# Substitutions in a nanobody designed against argininosuccinate lyase

The nanobody covers a surface of Rhodospirillales argininosuccinate lyase formed by an exposed β-strand and an adjoining loop, where acidic side chains lie among hydrophobic ones. Every structure and binding outcome described here is computed rather than measured.

Target sequence: MKNVAAKALLVVSSLFLMHGAALAGQQDFTIVNKTGYALKHIYVSENNNNSWDEDILGRDVLENGEYFEVSFGKAEKVCKWDMKVVYDDGESAVWSGLNLCQISKLTLKWNKNTGVTSAQTE

Starting nanobody sequence: EVQLVESGGGVVQPGRSLRLSCAASGFSLSDYWMSWVRQAPGKGLEWIGDIAKRHIMRYNPSLKSLVTISRDDSTNTLYLQMNSLRAEDTAIYYCAKDFNRKTGDADLWGKGTLVTVSS

Modelled complex:
Amino acid sequence: MKNVAAKALLVVSSLFLMHGAALAGQQDFTIVNKTGYALKHIYVSENNNNSWDEDILGRDVLENGEYFEVSFGKAEKVCKWDMKVVYDDGESAVWSGLNLCQISKLTLKWNKNTGVTSAQTE
Amino acid sequence: EVQLVESGGGVVQPGRSLRLSCAASGFSLSDYWMSWVRQAPGKGLEWIGDIAKRHIMRYNPSLKSLVTISRDDSTNTLYLQMNSLRAEDTAIYYCAKDFNRKTGDADLWGKGTLVTVSS
């Protein structure tokens, strides 16, 4: 069940200028934690799936300032994915319909004044 | 009975490619988070990447352009493809079940396979 448990904001970079994008994998992207806090889980699933599929951190924790590359198999054809991030304290944020075929980098930030987690796409 | 066995290591010239294999027995790789980890001489463990159930992979950013992880469920075998090898890639390469990057622990380790990149 994909419920919005916490406030989330998608910030799309308007600096998307034309240029040769690297097309390593259609859905490949870098995920960056700049929230100030550790992320305990990052769940991804195909858009409009009724349940969360993969925690791409496994037993890992993504500390503030850390980042890693996420890659999908070449047979994967779905571009639109949902994502849920879970902080170490259990708070979470959810985004639906992220077009990972058009996103190469996703930076997570947290605004302490509003309590909102945002995802800046590039 | 439950074990991971790496193979495919050896001496290789710089600039060449090499594919390592990790055969699992006693459990199905597709049920678990599986990782490749290496240890260069005199260094600590370096996480290379992992693969999850849906063939979603996670990579160390410093290595992403050089490596590809894959899994063949029909043979219960994990692979690490390495390209454009450099002397600094000389290391013992391990596959690991449920590896924890922060502690260096895993539920199960392979015995390792040595890769030496040398002229």

Numbering is sequential along each chain and follows no antibody scheme. Each design is made from and compared with the baseline, the best design up to that point.

## R54G

Binder Arg54, in CDR2, forms salt bridges with target Glu46, Asp53 and Glu76 and rests against Glu54 and Trp81. Against the baseline, the R54G variant ties on predicted affinity. Glycine keeps the backbone hydrogen bond to target Glu54, while neighbouring contacts rearrange. The arginine's salt bridges seem to bring little net benefit, and the baseline is unchanged.

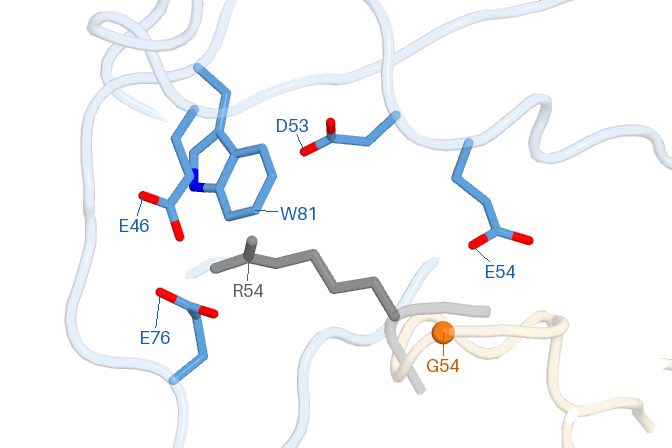
R54G near target Glu46, Asp53, Glu54 and Glu76, with the old side chain gray, the new residue orange and the target blue. In every panel, a dashed line is a polar contact in that particular model; some don't hold up in repeat predictions, and the text doesn't count them.

## A52T

Binder Ala52, in CDR2, only grazes target Glu54. The predicted consequence of A52T is strengthened binding. Threonine lies against that glutamate and hydrogen-bonds to it, which plausibly outweighs the loss of two salt bridges from binder Arg54. A52T is carried forward.

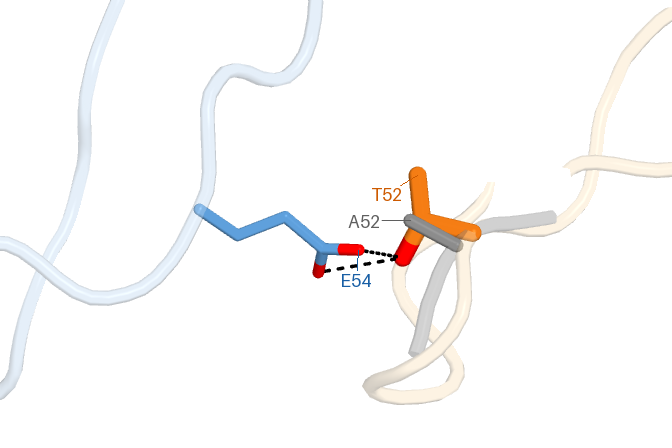
A52T beside target Glu54.

## K53P/D98G

Binder Lys53 (CDR2) and Asp98 (CDR3) make backbone hydrogen bonds to target Glu54 and Arg59, respectively. Relative to the baseline, K53P/D98G is modelled as weaker. Gly98 keeps its bond, but Pro53, which has no amide hydrogen, only brushes the target. Binder Lys102 also loses its bond to target Val61. Neither substitution can be blamed individually.

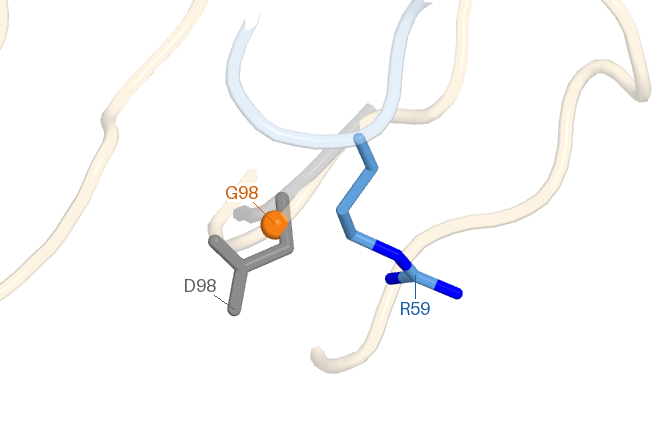
D98G beside target Arg59.

## R58Y

Binder Arg58, in CDR2, pairs with target Asp60, lies against Phe68 and hydrogen-bonds to the backbone of target Ile56. The R58Y variant loses heavily to the baseline on predicted affinity. No reliable bound arrangement emerges, so new contacts cannot be described. A rigid, neutral ring probably cannot replace arginine's charge and hydrogen bonding.

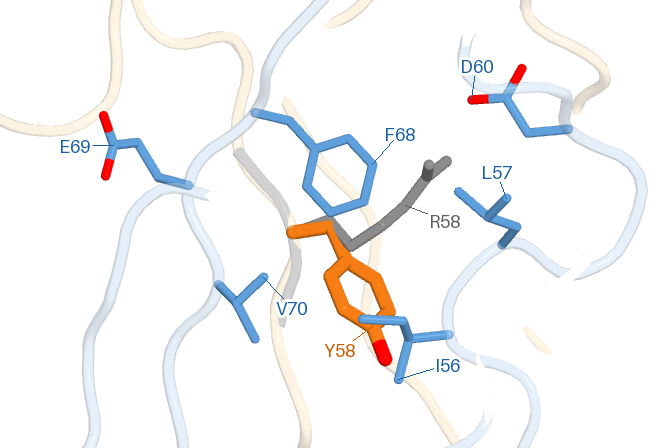
R58Y laid onto the earlier design's pose, near target Ile56, Asp60 and Phe68.

## Y59E/K102H

Binder Tyr59 (CDR2) pairs backbones with target Glu69 and touches Ser71, while binder Lys102 (CDR3) bonds to the target Val61 backbone and forms a salt bridge with Glu66. The expected consequence of Y59E/K102H is weakened binding. Glu59 keeps the pairing and hydrogen-bonds to target Ser71, and His102 hydrogen-bonds to target Asp60 and Glu66. Together they make the binder more negative, which may be unfavourable on this acidic surface.

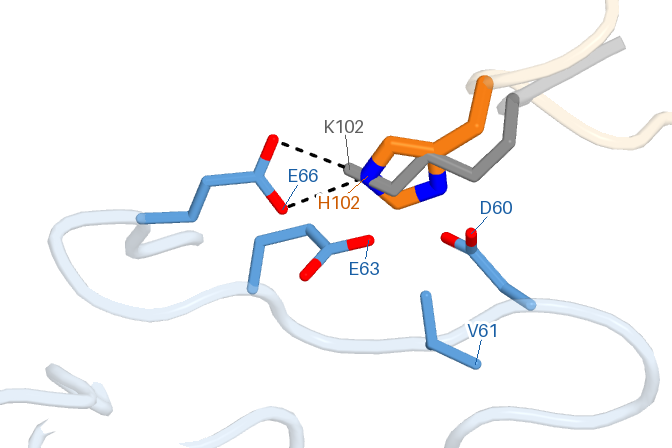
K102H among target Asp60, Val61, Glu63 and Glu66.

## M57P/N100S

Binder Met57 (CDR2) shares a backbone hydrogen bond with target Ser71, and binder Asn100 (CDR3) scarcely reaches target Arg59. Compared with the baseline, M57P/N100S is predicted to bind far more weakly. The binder cannot be placed with confidence. Proline probably disrupts pairing with the target strand, although its effect is not separated from that of N100S.

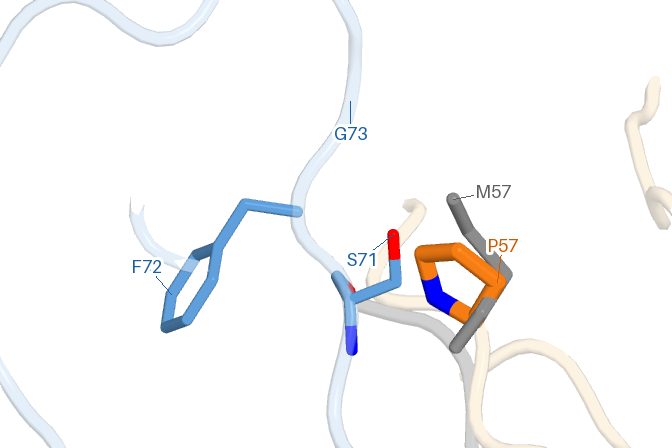
M57P laid onto the earlier design's pose, beside target Ser71, Phe72 and Gly73.

## R54K

In the current baseline, binder Arg54 forms a salt bridge with target Asp53 and contacts Glu54. The R54K variant wins on predicted affinity. Lysine retains the packing and backbone hydrogen bond with target Glu54 but gives up the salt bridge, so the contacts do not explain the gain. R54K joins A52T in the baseline.

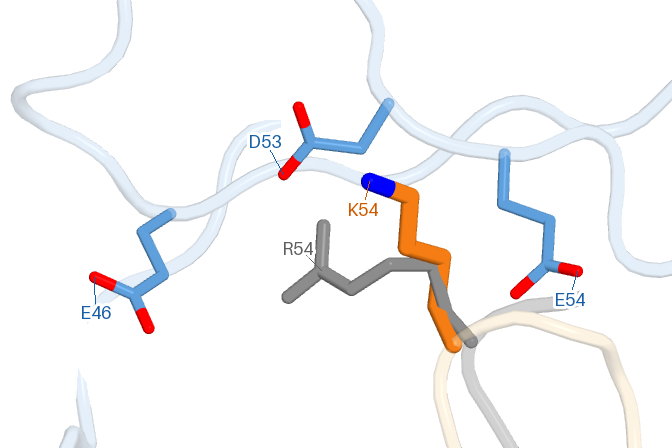
R54K near target Glu46, Asp53 and Glu54.

## T52A/N100D

Binder Thr52 hydrogen-bonds to target Glu54, while binder Asn100 makes marginal contact with target Arg59. The computed consequence of T52A/N100D is weakened binding. Ala52 still touches the glutamate but cannot bond through its side chain, and Asp100 remains peripheral. Loss of the hydroxyl is the likelier cause, given the A52T result, though N100D may contribute.

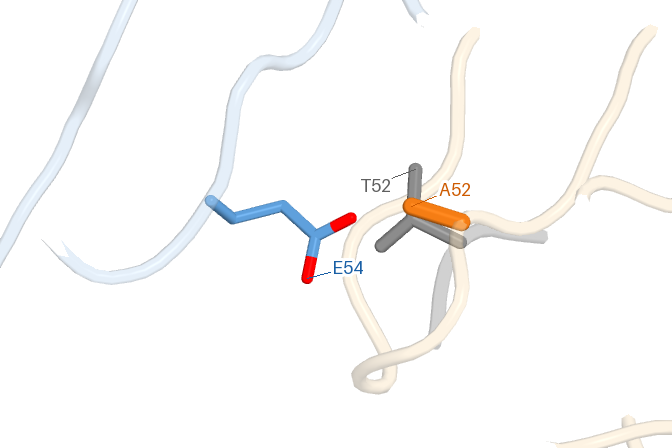
T52A beside target Glu54.

## I56N

Binder Ile56, in CDR2, sits against target Ile56 and Phe72. Relative to the baseline, I56N is modelled as far weaker. No dependable complex is obtained. Asparagine is similar in size but polar, and burying its amide against these hydrophobic residues is probably costly.

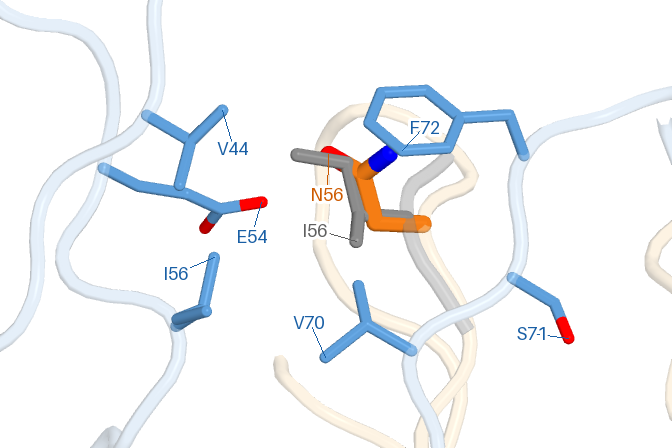
I56N near target Val44, Ile56, Val70 and Phe72.

## K53P/K54F

Binder Lys53 and Lys54 both hydrogen-bond through their backbones to target Glu54. Against the baseline, the K53P/K54F variant wins on predicted affinity. Phe54 lies against target Glu54 and Asp55, Pro53 makes no persistent contact, and binder Thr52 loses its hold on the glutamate. Aromatic packing and a stiffer loop may offset the lost hydrogen bonds, but their contributions are not separated. Both substitutions are carried forward.

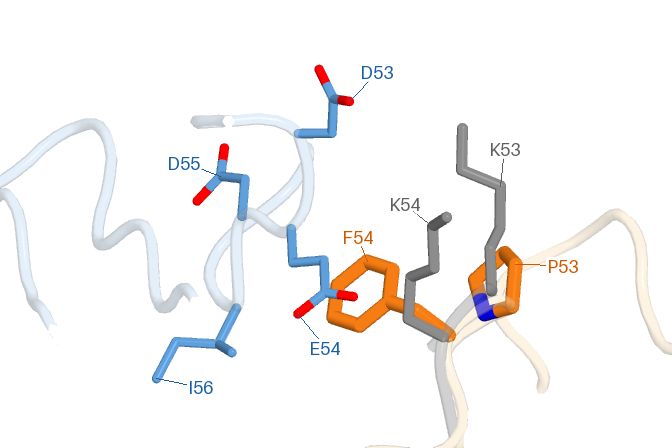
K53P and K54F beside target Asp53, Glu54, Asp55 and Ile56.

## R101S/K102M

In CDR3, binder Arg101 forms salt bridges with target Asp60 and Glu66, and binder Lys102 engages target Glu66 and the Val61 backbone. The predicted consequence of R101S/K102M is greatly weakened binding. The binder shifts, with Ser101 hydrogen-bonding to target Asp60 and Met102 touching target Val61. These neutral contacts apparently cannot replace the salt bridges.

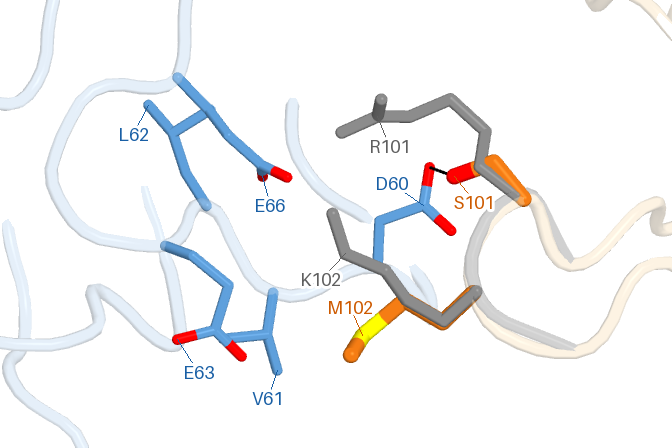
R101S and K102M near target Asp60, Val61 and Glu66.

## R58V

Binder Arg58 still engages target Asp60, Phe68 and the Ile56 backbone. Compared with the baseline, R58V is expected to bind far more weakly. In a shifted pose, valine touches target Ile56 and Phe68 but makes neither the salt bridge nor the hydrogen bond. Together with R58Y, this suggests that hydrophobic contact alone is insufficient here.

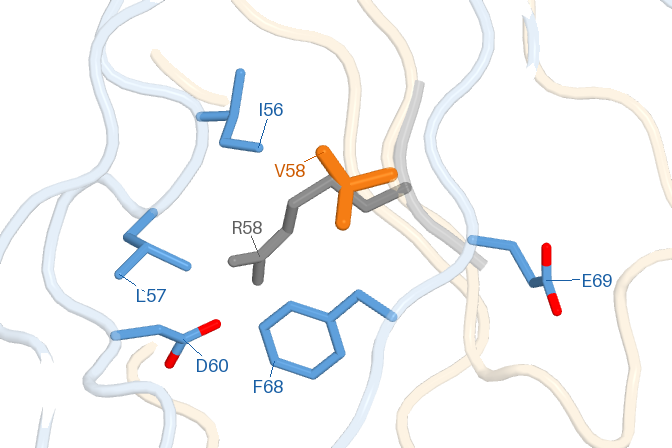
R58V near target Ile56, Asp60 and Phe68.

## F54M

Binder Phe54 rests on target Glu54 and Asp55. The F54M variant loses to the baseline on predicted affinity. The binder moves, and methionine keeps only the glutamate contact. A flexible chain may cover this stretch of loop less well than a flat ring.

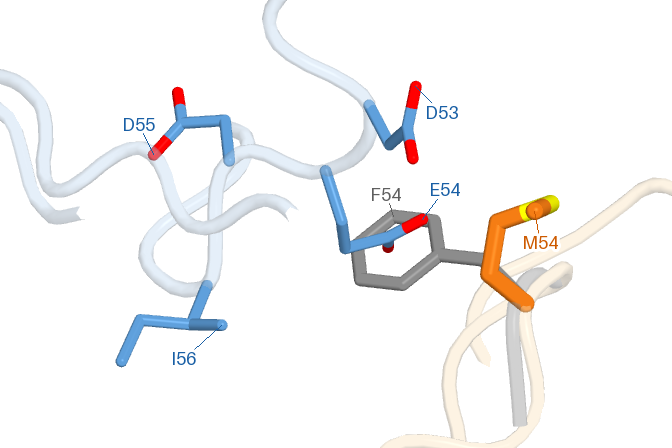
F54M beside target Asp53, Glu54 and Asp55.

## R101P

Binder Arg101 bridges target Asp60 and Glu66. The modelled consequence of R101P is weakened binding. Proline still touches target Asp60, but the pose shifts and both salt bridges disappear, which probably accounts for the loss. New contacts between binder Asn100 and target Arg59 may partly compensate.

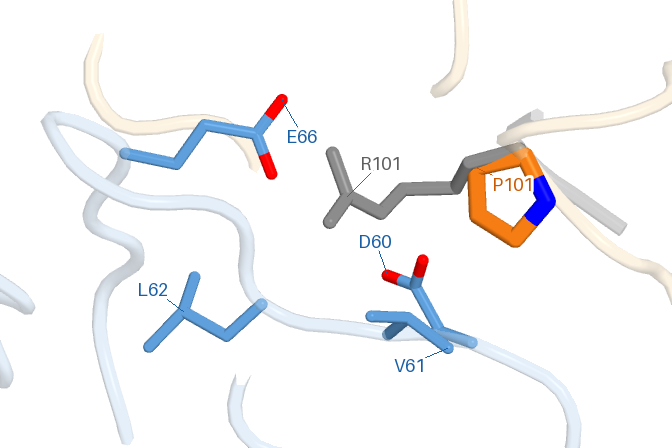
R101P near target Asp60, Val61, Leu62 and Glu66.

## R101S

Binder Arg101, the partner of target Asp60 and Glu66, becomes serine while Lys102 stays in place. Relative to the baseline, R101S is computed to bind far more weakly. Serine hydrogen-bonds to target Asp60 in a shifted pose, and binder Arg58 loses its packing against that aspartate. R101S therefore suffices for a large predicted loss without K102M, probably because serine lacks both charge and reach.

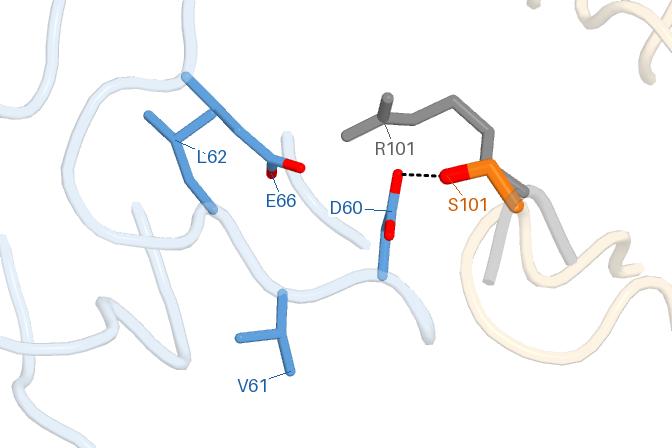
R101S near target Asp60, Val61, Leu62 and Glu66.

## F54L

Leucine replaces binder Phe54, whose ring covers target Glu54 and Asp55. Against the baseline, the F54L variant loses on predicted affinity. The binder shifts, and leucine contacts target Asp53 and Glu54. As with methionine, the Asp55 contact is lost, suggesting that shape matters beyond hydrophobicity.

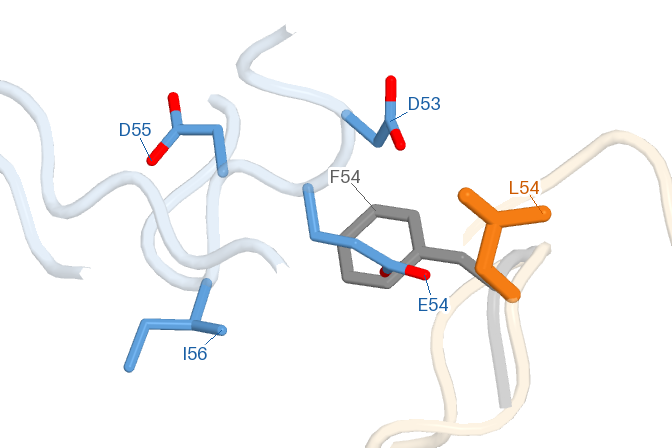
F54L beside target Asp53, Glu54 and Asp55.

## Y59P/R101K

Binder Tyr59 pairs with the backbone of target Glu69, and binder Arg101 spans target Asp60 and Glu66. The expected consequence of Y59P/R101K is sharply weakened binding. Pro59 touches target Glu69 without the backbone bond, and Lys101 pairs only with target Asp60. As the pose shifts, framework Trp47 of the binder leaves target Phe68. Either substitution, or both, could be responsible.

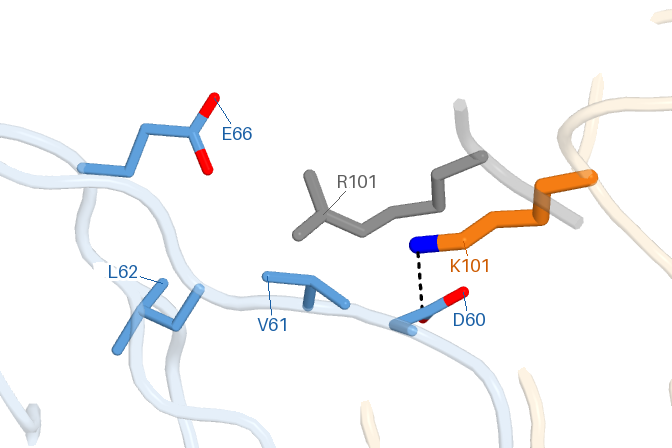
R101K near target Asp60, Val61, Leu62 and Glu66.

## W33I/M57N

Binder Trp33, in CDR1, covers target Ile56, Leu57 and Gly58, while binder Met57 pairs with target Ser71. Compared with the baseline, W33I/M57N is modelled as far weaker. In the shifted complex, Asn57 preserves both the backbone bond and the packing, whereas Ile33 hardly reaches the target loop. Loss of the broad indole is the more apparent explanation, but neither substitution is tested alone.

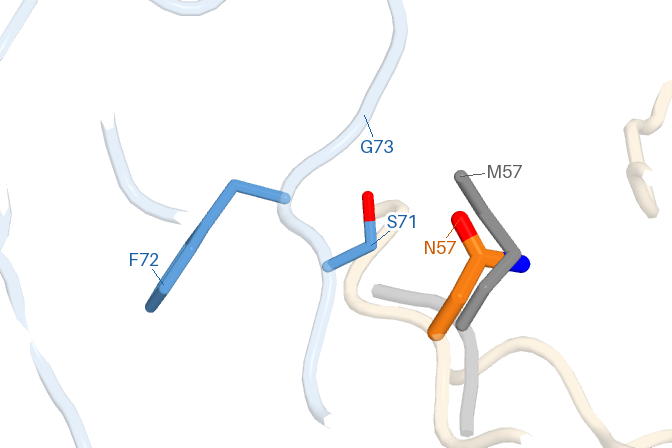
M57N beside target Ser71, Phe72 and Gly73.

## A52T/K53P/R54F

The best design overall is the one produced by K53P/K54F, which differs from the start by A52T/K53P/R54F. It is predicted to bind far better than the starting nanobody, and its interface is modelled with confidence.

Final nanobody sequence: EVQLVESGGGVVQPGRSLRLSCAASGFSLSDYWMSWVRQAPGKGLEWIGDITPFHIMRYNPSLKSLVTISRDDSTNTLYLQMNSLRAEDTAIYYCAKDFNRKTGDADLWGKGTLVTVSS

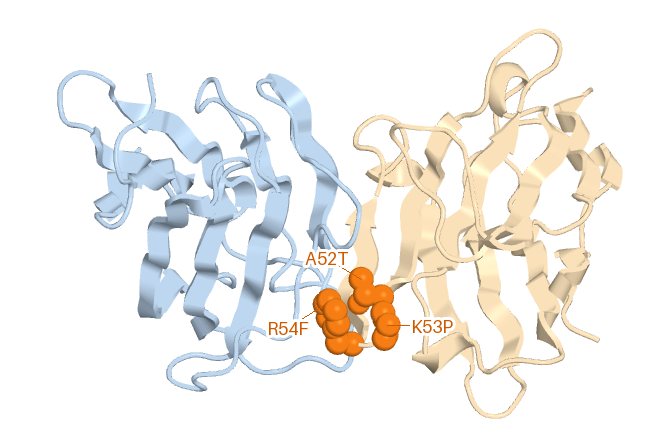
The final complex, with the target pale blue, the binder pale orange and side chains that differ from the start as orange spheres.

The predictions favour long, positively charged side chains facing target Asp60 and Glu66, above all binder Arg58 and Arg101, with Lys102 alongside. They also favour a hydrophobic residue at binder position 56 against target Ile56 and Phe72, and probably a large aromatic at position 33. Binder positions 57 and 59 pair with the target strand through their backbones, supported by framework Trp47 and Pro61 on target Phe68.

Charge appears dispensable at binder position 54, where, next to Pro53, phenylalanine is preferred to methionine or leucine. Threonine is favoured over alanine at position 52 in the earlier baselines, although its target contact is absent from the final complex.

The predictions disfavour neutral replacements for binder Arg58 or Arg101 and a polar residue at position 56. On the less direct evidence of paired substitutions, they also argue against proline at positions 57 and 59 and against adding negative charge opposite this acidic surface.